Researcher: This site mixes acidic side chains with hydrophobic patches and exposed strand backbone, so a binder has several kinds of chemistry to satisfy at once. The target is a CPXCG motif-containing cysteine-rich protein from Gammaproteobacteria.

Target sequence: MEALHEHAIDCPYCGEPMTILVDPSEPQQEYIEDCQICCQPMVVSVQQDWQGDIEVSVRSENDA

Starting minibinder, 90 residues: GPLLMVRARVRVYAYISDSPTAPSPSDIIDMKVVEIEVPEDISYDEIADIVARREYDRLVRVGAKHVMLFIMMGGKPERVVFRPVERFRQ

The predicted pose of the binder on its target:
Amino acid sequence: MEALHEHAIDCPYCGEPMTILVDPSEPQQEYIEDCQICCQPMVVSVQQDWQGDIEVSVRSENDA
Amino acid sequence: GPLLMVRARVRVYAYISDSPTAPSPSDIIDMKVVEIEVPEDISYDEIADIVARREYDRLVRVGAKHVMLFIMMGGKPERVVFRPVERFRQ
Repeated sequence: MEALHEHAIDCPYCGEPMTILVDPSEPQQEYIEDCQICCQPMVVSVQQDWQGDIEVSVRSENDA
Repeated sequence: GPLLMVRARVRVYAYISDSPTAPSPSDIIDMKVVEIEVPEDISYDEIADIVARREYDRLVRVGAKHVMLFIMMGGKPERVVFRPVERFRQ
């Protein structure tokens, strides 16, 4: 099993910094994870760039 | 009319941590993919409960305290749900 990667993000609703776990074996994913502080649904986008590095961004459902 | 059935694919990560708010990669014991057929109007919480309950005996055997579930159903956003293993004690 490949280890999950920790990624630092800021909640788009409450602004609190936190880490989320990303599975590097799934290089193109988008999922909803509730903020552990304010409970609002964050949309997490995971993409792998050309060099194989994982890029993670987070947005609110309302900014879709 | 009867509901259509859809396939849900769930990645189940078992954790030794007792707190879902601070999971660490080093707390992960294993990962298993579970696929189930569910009604198309099922909630993600119901899927999480069905899957975690089905996996209960295995989760206890590996010493898991929590699970993180990535739930994928076609045509819907994937969602992450956390559940304590103890919730499913019989």

Modeller: Nothing here is measured: the structures and all effects on binding are computed predictions.

Researcher: The first trial changes binder arginine 79 to lysine, in strand 4. What happens?

Modeller: Predicted affinity is about the same, so the starting design remains the current lead. Either side chain rests against target Ile32 and forms a salt bridge with target Asp34. Elsewhere, binder Met31 loses contact with target Met1.

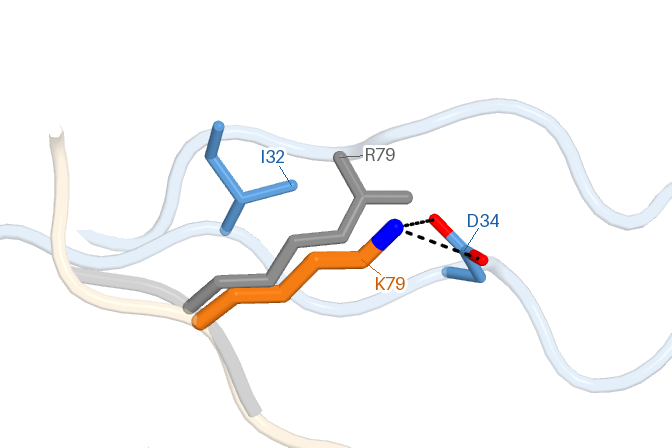
Arginine 79 to lysine, with the old side chain in gray, the new in orange, and target Ile32 and Asp34 in blue. Only one of the repeated predictions is pictured each time, with dashes for its possible hydrogen bonds; the text counts only contacts that most of the models share.

Researcher: And proline 77 to leucine, in the same strand?

Modeller: It comes out far ahead in the prediction and becomes the current lead. Pro77 lies against target Ile32, whereas Leu77 meets target Tyr31. Leucine offers a larger hydrophobic surface and suits a strand better, either of which may help. The wider interface shifts too: binder Phe70 moves from target Tyr31 to Leu4, binder Phe82 reaches target Gln36, and binder Tyr13 loses its hydrogen bond to target Asp23.

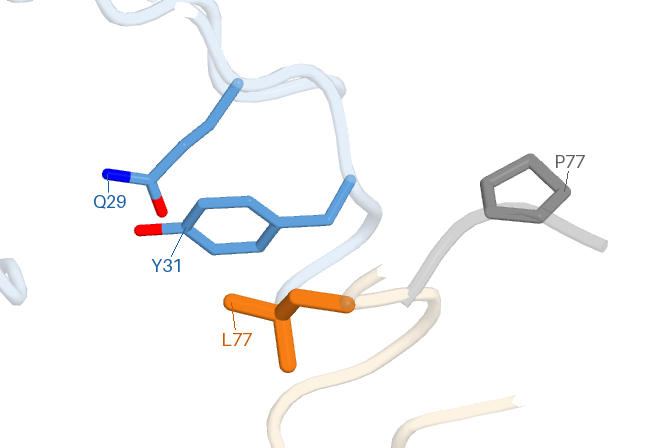
Proline 77 to leucine near target Gln29 and Tyr31, with the old binder laid onto the new pose.

Researcher: With Leu77 in place, what does arginine 79 to leucine do?

Modeller: Predicted affinity falls, and the substitution is dropped. Leucine still touches target Ile32 but cannot pair with Asp34, which probably explains the cost. Binder Ile28 also loses contact with target Leu4.

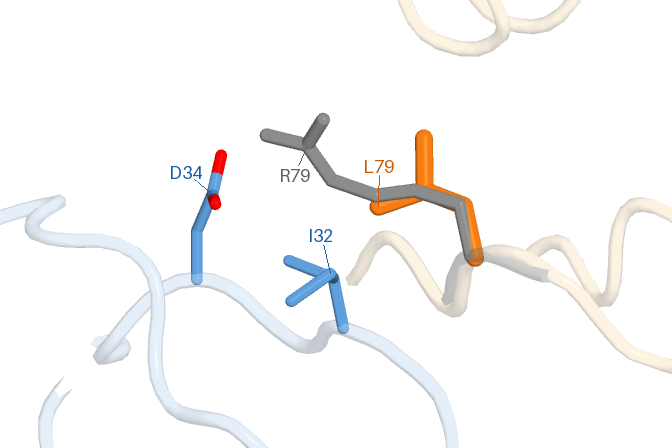
Arginine 79 to leucine beside target Ile32 and Asp34.

Researcher: What about arginine 79 to lysine on this background?

Modeller: The predicted effect is positive, and Lys79 joins the current lead. It preserves arginine's contacts with target Ile32 and Asp34, while binder Tyr15 regains contact with target Leu21. The local contacts do not explain why a previously neutral substitution now helps; its value seems to depend on the surrounding interface.

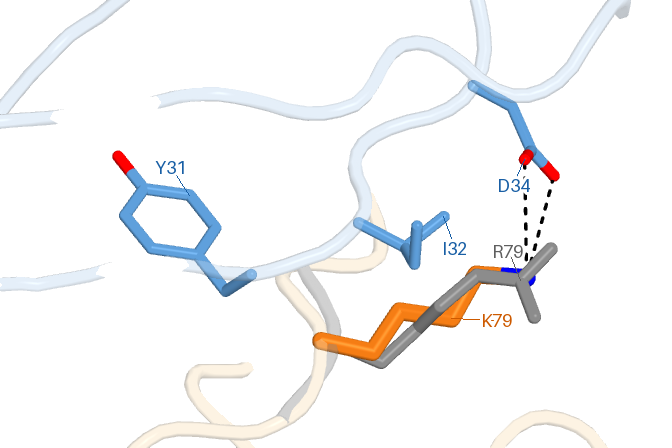
Arginine 79 to lysine with target Tyr31, Ile32 and Asp34.

Researcher: How does serine 24 to glutamate fare, in a binder loop?

Modeller: It is a poorer predicted binder, so serine stays. Ser24 hydrogen-bonds to target Glu6, whereas glutamate puts a negative charge beside that acid. Repulsion may unsettle the loop, since binder Thr21 also loses its backbone hydrogen bond with target Thr19, and binder Pro20 leaves target Gln36.

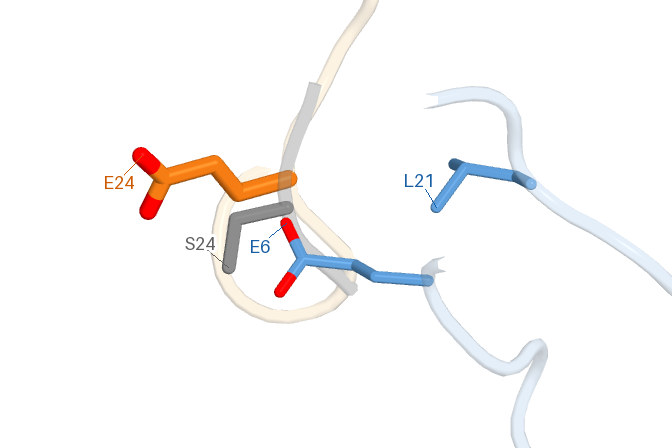
Serine 24 to glutamate near target Glu6 and Leu21.

Researcher: Back in strand 4, what follows from arginine 83 to histidine?

Modeller: It comes out behind in the prediction and is set aside. Arg83 only grazes target Asp34, and histidine makes no lasting target contact. Losing longer-range attraction to the acidic surface is a plausible cause, as histidine is mostly uncharged.

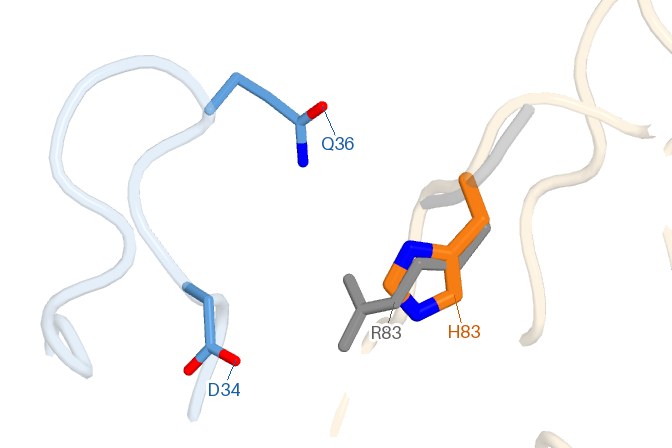
Arginine 83 to histidine with target Asp34 and Gln36.

Researcher: And glutamate 78 to arginine, reversing a charge in that strand?

Modeller: Predicted affinity rises, and Arg78 is carried forward. Both residues make a backbone hydrogen bond with target Ile32, and binder Lys76 loses its bond to the backbone of target Glu30, so direct contacts do not explain the gain. A positive charge may simply suit this acidic target better.

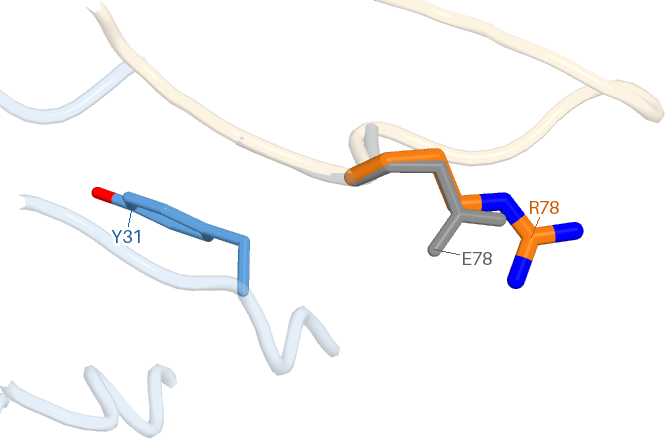
Glutamate 78 to arginine beside target Tyr31.

Researcher: What does alanine 22 to tyrosine do in the binder loop?

Modeller: The prediction is essentially level, and the current lead stands. Alanine just brushes target Thr19, while tyrosine lies against target Met18 and hydrogen-bonds to the backbone of Pro17. Added contacts need not bring a net benefit.

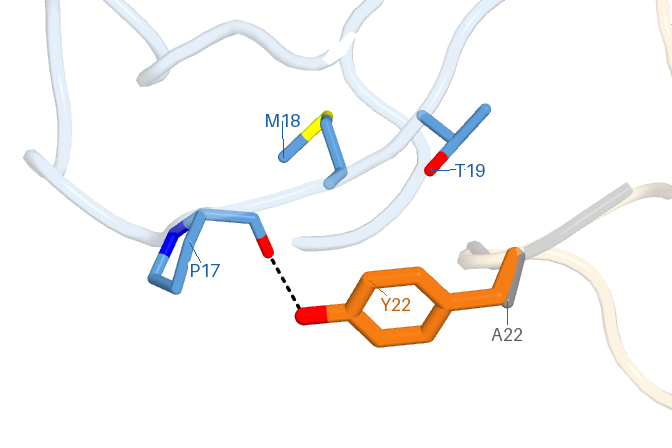
Alanine 22 to tyrosine with target Pro17, Met18 and Thr19.

Researcher: How about phenylalanine 82 to leucine, in strand 4?

Modeller: Predicted affinity falls sharply, so Phe82 stays. Both side chains touch target Gln36, and binder Arg11 even gains a salt bridge with target Glu26. The contacts leave the loss unexplained, though branched leucine may cover the glutamine's flat amide less well than a ring does.

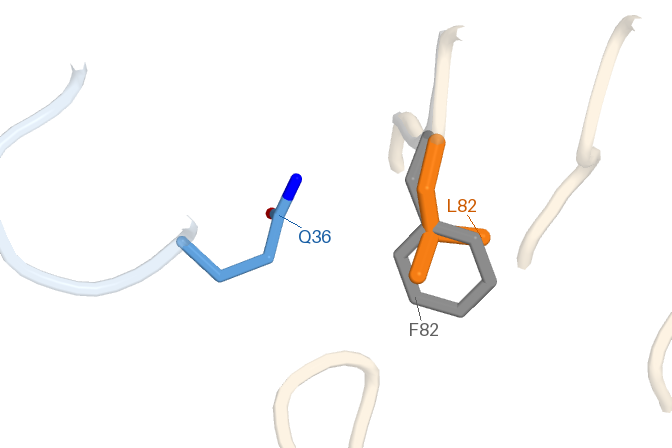
Phenylalanine 82 to leucine beside target Gln36.

Researcher: What happens with lysine 79 to leucine?

Modeller: The predicted effect is strongly negative, and lysine is retained. Contact with target Ile32 survives, but the salt bridge to Asp34 goes. Both leucine trials at this position suggest that hydrophobic contact cannot replace the positive charge.

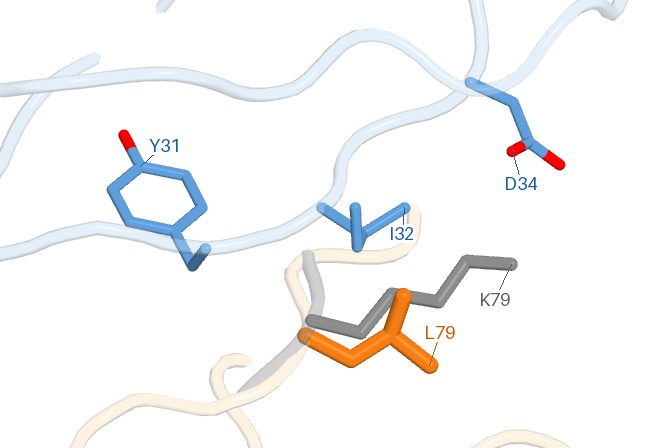
Lysine 79 to leucine with target Tyr31, Ile32 and Asp34.

Researcher: And phenylalanine 82 to arginine?

Modeller: Predicted affinity hardly changes, and the current lead keeps phenylalanine. Arginine maintains the packing against target Gln36 and adds a backbone hydrogen bond to it, while binder Thr21 picks up target Met18. Arginine and phenylalanine both have a flat group and more reach than leucine, which may be what counts here.

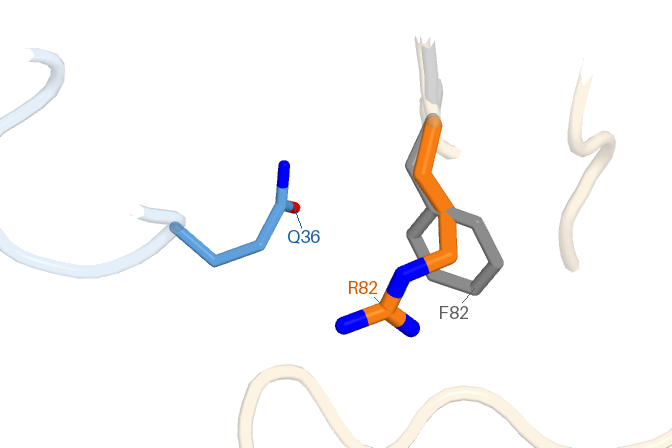
Phenylalanine 82 to arginine beside target Gln36.

Researcher: What is the result of arginine 78 to tryptophan?

Modeller: It is a much poorer predicted binder and is discarded. The backbone hydrogen bond with target Ile32 persists, so the contacts offer no explanation. Lost charge may contribute, and the bulky ring may fit less easily than flexible arginine or glutamate.

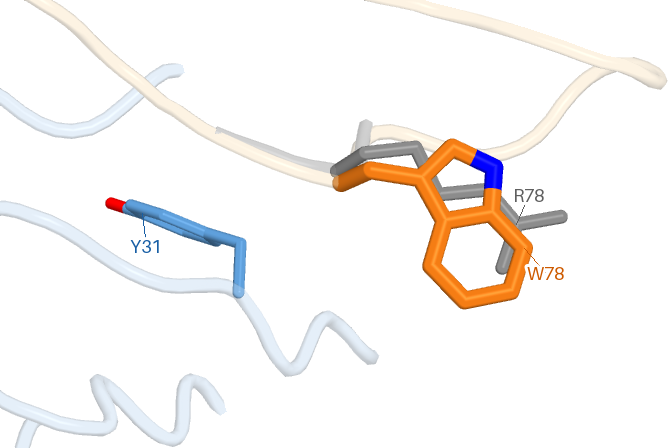
Arginine 78 to tryptophan near target Tyr31.

Researcher: Staying in strand 4, what about valine 80 to leucine?

Modeller: It comes out far behind in the prediction, so valine stays. Val80 nestles against target Tyr31 and Glu33 while its backbone hydrogen-bonds with Ile32. With leucine, the binder cannot be placed reliably. One inference is that compact, beta-branched valine supports a strand pairing that a longer side chain disturbs.

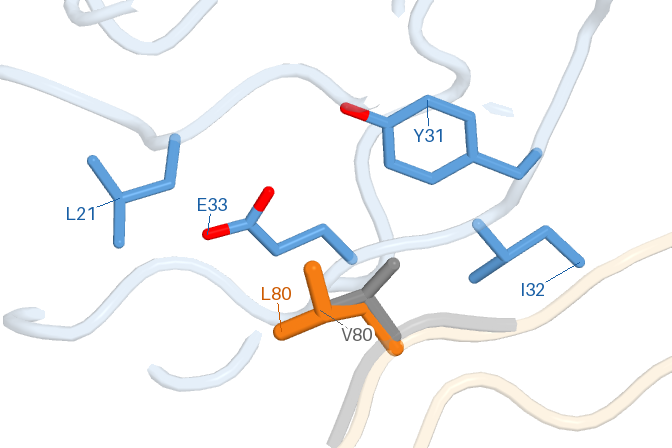
Valine 80 to leucine with target Leu21, Tyr31, Ile32 and Glu33.

Researcher: In binder strand 3, how does phenylalanine 70 to asparagine fare?

Modeller: Predicted affinity falls steeply, leaving the current lead unchanged. Phe70 rests on target Leu4, and a small polar amide is presumably a poor replacement against that hydrophobic side chain. The variant's binding geometry is too uncertain to describe new contacts.

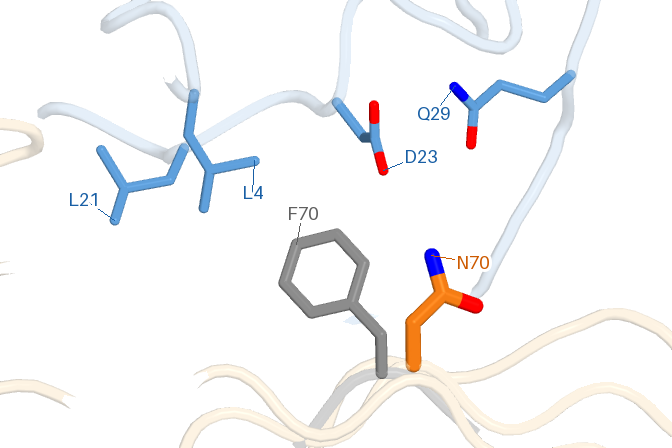
Phenylalanine 70 to asparagine with target Leu4, Leu21, Asp23 and Gln29.

Researcher: And phenylalanine 70 to valine?

Modeller: The predicted effect is again strongly negative, and Phe70 stays. Valine loses target Leu4 and finds no consistent partner. Taken with asparagine, this suggests that the position needs size and reach, and that being hydrophobic is not enough.

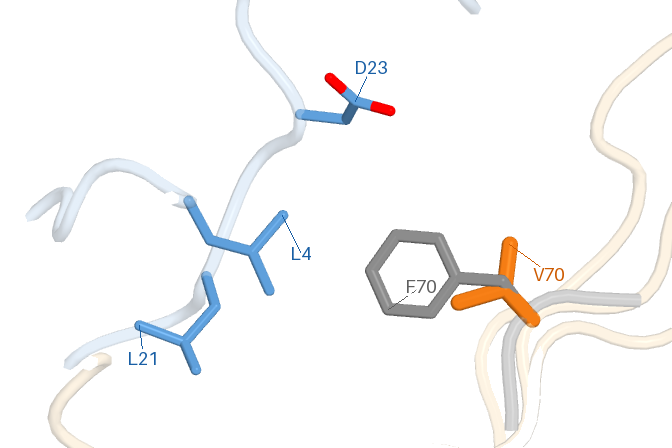
Phenylalanine 70 to valine with target Leu4, Leu21 and Asp23.

Researcher: What does isoleucine 28 to glycine do, in the binder loop?

Modeller: The predicted effect is about neutral, and the substitution is not adopted. Glycine gives up isoleucine's contact with target Leu4, but binder Pro25 now touches that residue and may compensate.

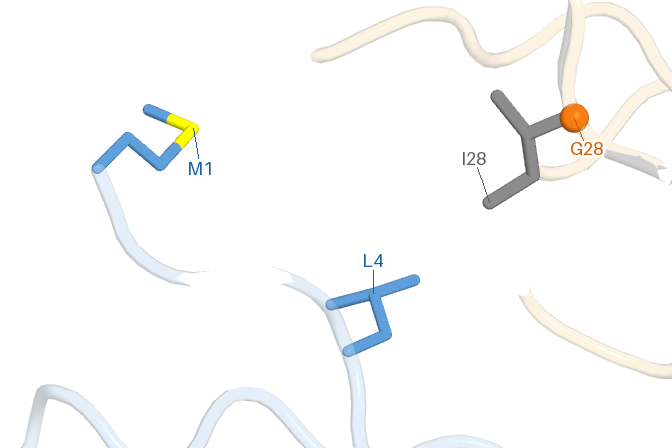
Isoleucine 28 to glycine near target Met1 and Leu4.

Researcher: And valine 80 to tyrosine?

Modeller: That is a far poorer predicted binder, so valine is kept. Its fit against target Tyr31, Ile32 and Glu33 gives way to a complex with no dependable arrangement. As with leucine, extra bulk probably interferes with the paired strands.

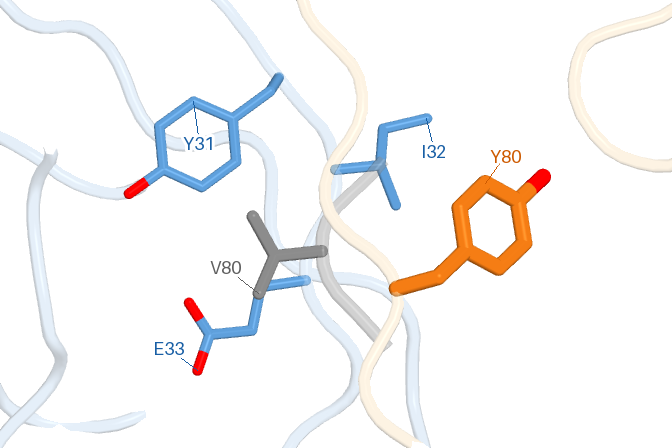
Valine 80 to tyrosine with target Tyr31, Ile32 and Glu33.

Researcher: Which design is best overall?

Modeller: The one combining proline 77 to leucine, glutamate 78 to arginine and arginine 79 to lysine. It comes out far ahead of the start in the prediction, with a confidently modelled interface.

Its sequence: GPLLMVRARVRVYAYISDSPTAPSPSDIIDMKVVEIEVPEDISYDEIADIVARREYDRLVRVGAKHVMLFIMMGGKLRKVVFRPVERFRQ

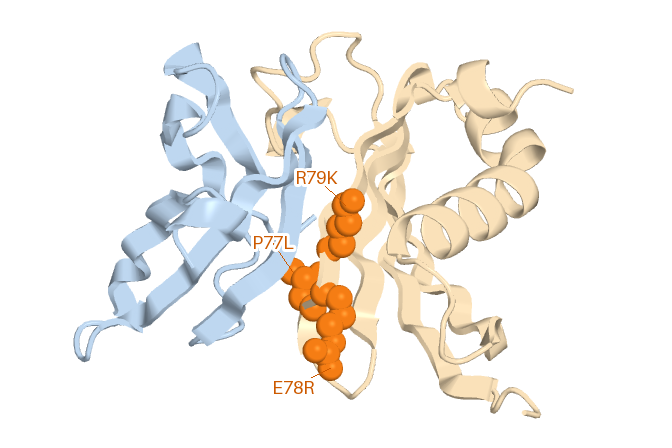
The whole final complex, with the target in pale blue, the binder in pale orange and the side chains that differ from the start as orange spheres.

Researcher: What does this target want from a binder?

Modeller: The predictions favor a binder whose strand 4 pairs with the backbone of target Ile32 through positions 78 and 80. Along that strand they prefer leucine at 77 against target Tyr31, arginine at 78, a positive charge at 79 for target Asp34, with lysine best in the final setting, and compact valine at 80. Phenylalanine or arginine at 82 covers target Gln36, and arginine is preferred to histidine at 83. Beyond the strand, they favor a large hydrophobic ring at 70 against target Leu4 and serine at 24 to hydrogen-bond with target Glu6. Binder positions 22 and 28 tolerate the substitutions tried.

They disfavor proline at 77, acids at 24 or 78, tryptophan at 78, loss of charge at 79, larger side chains at 80, leucine at 82 and smaller side chains at 70.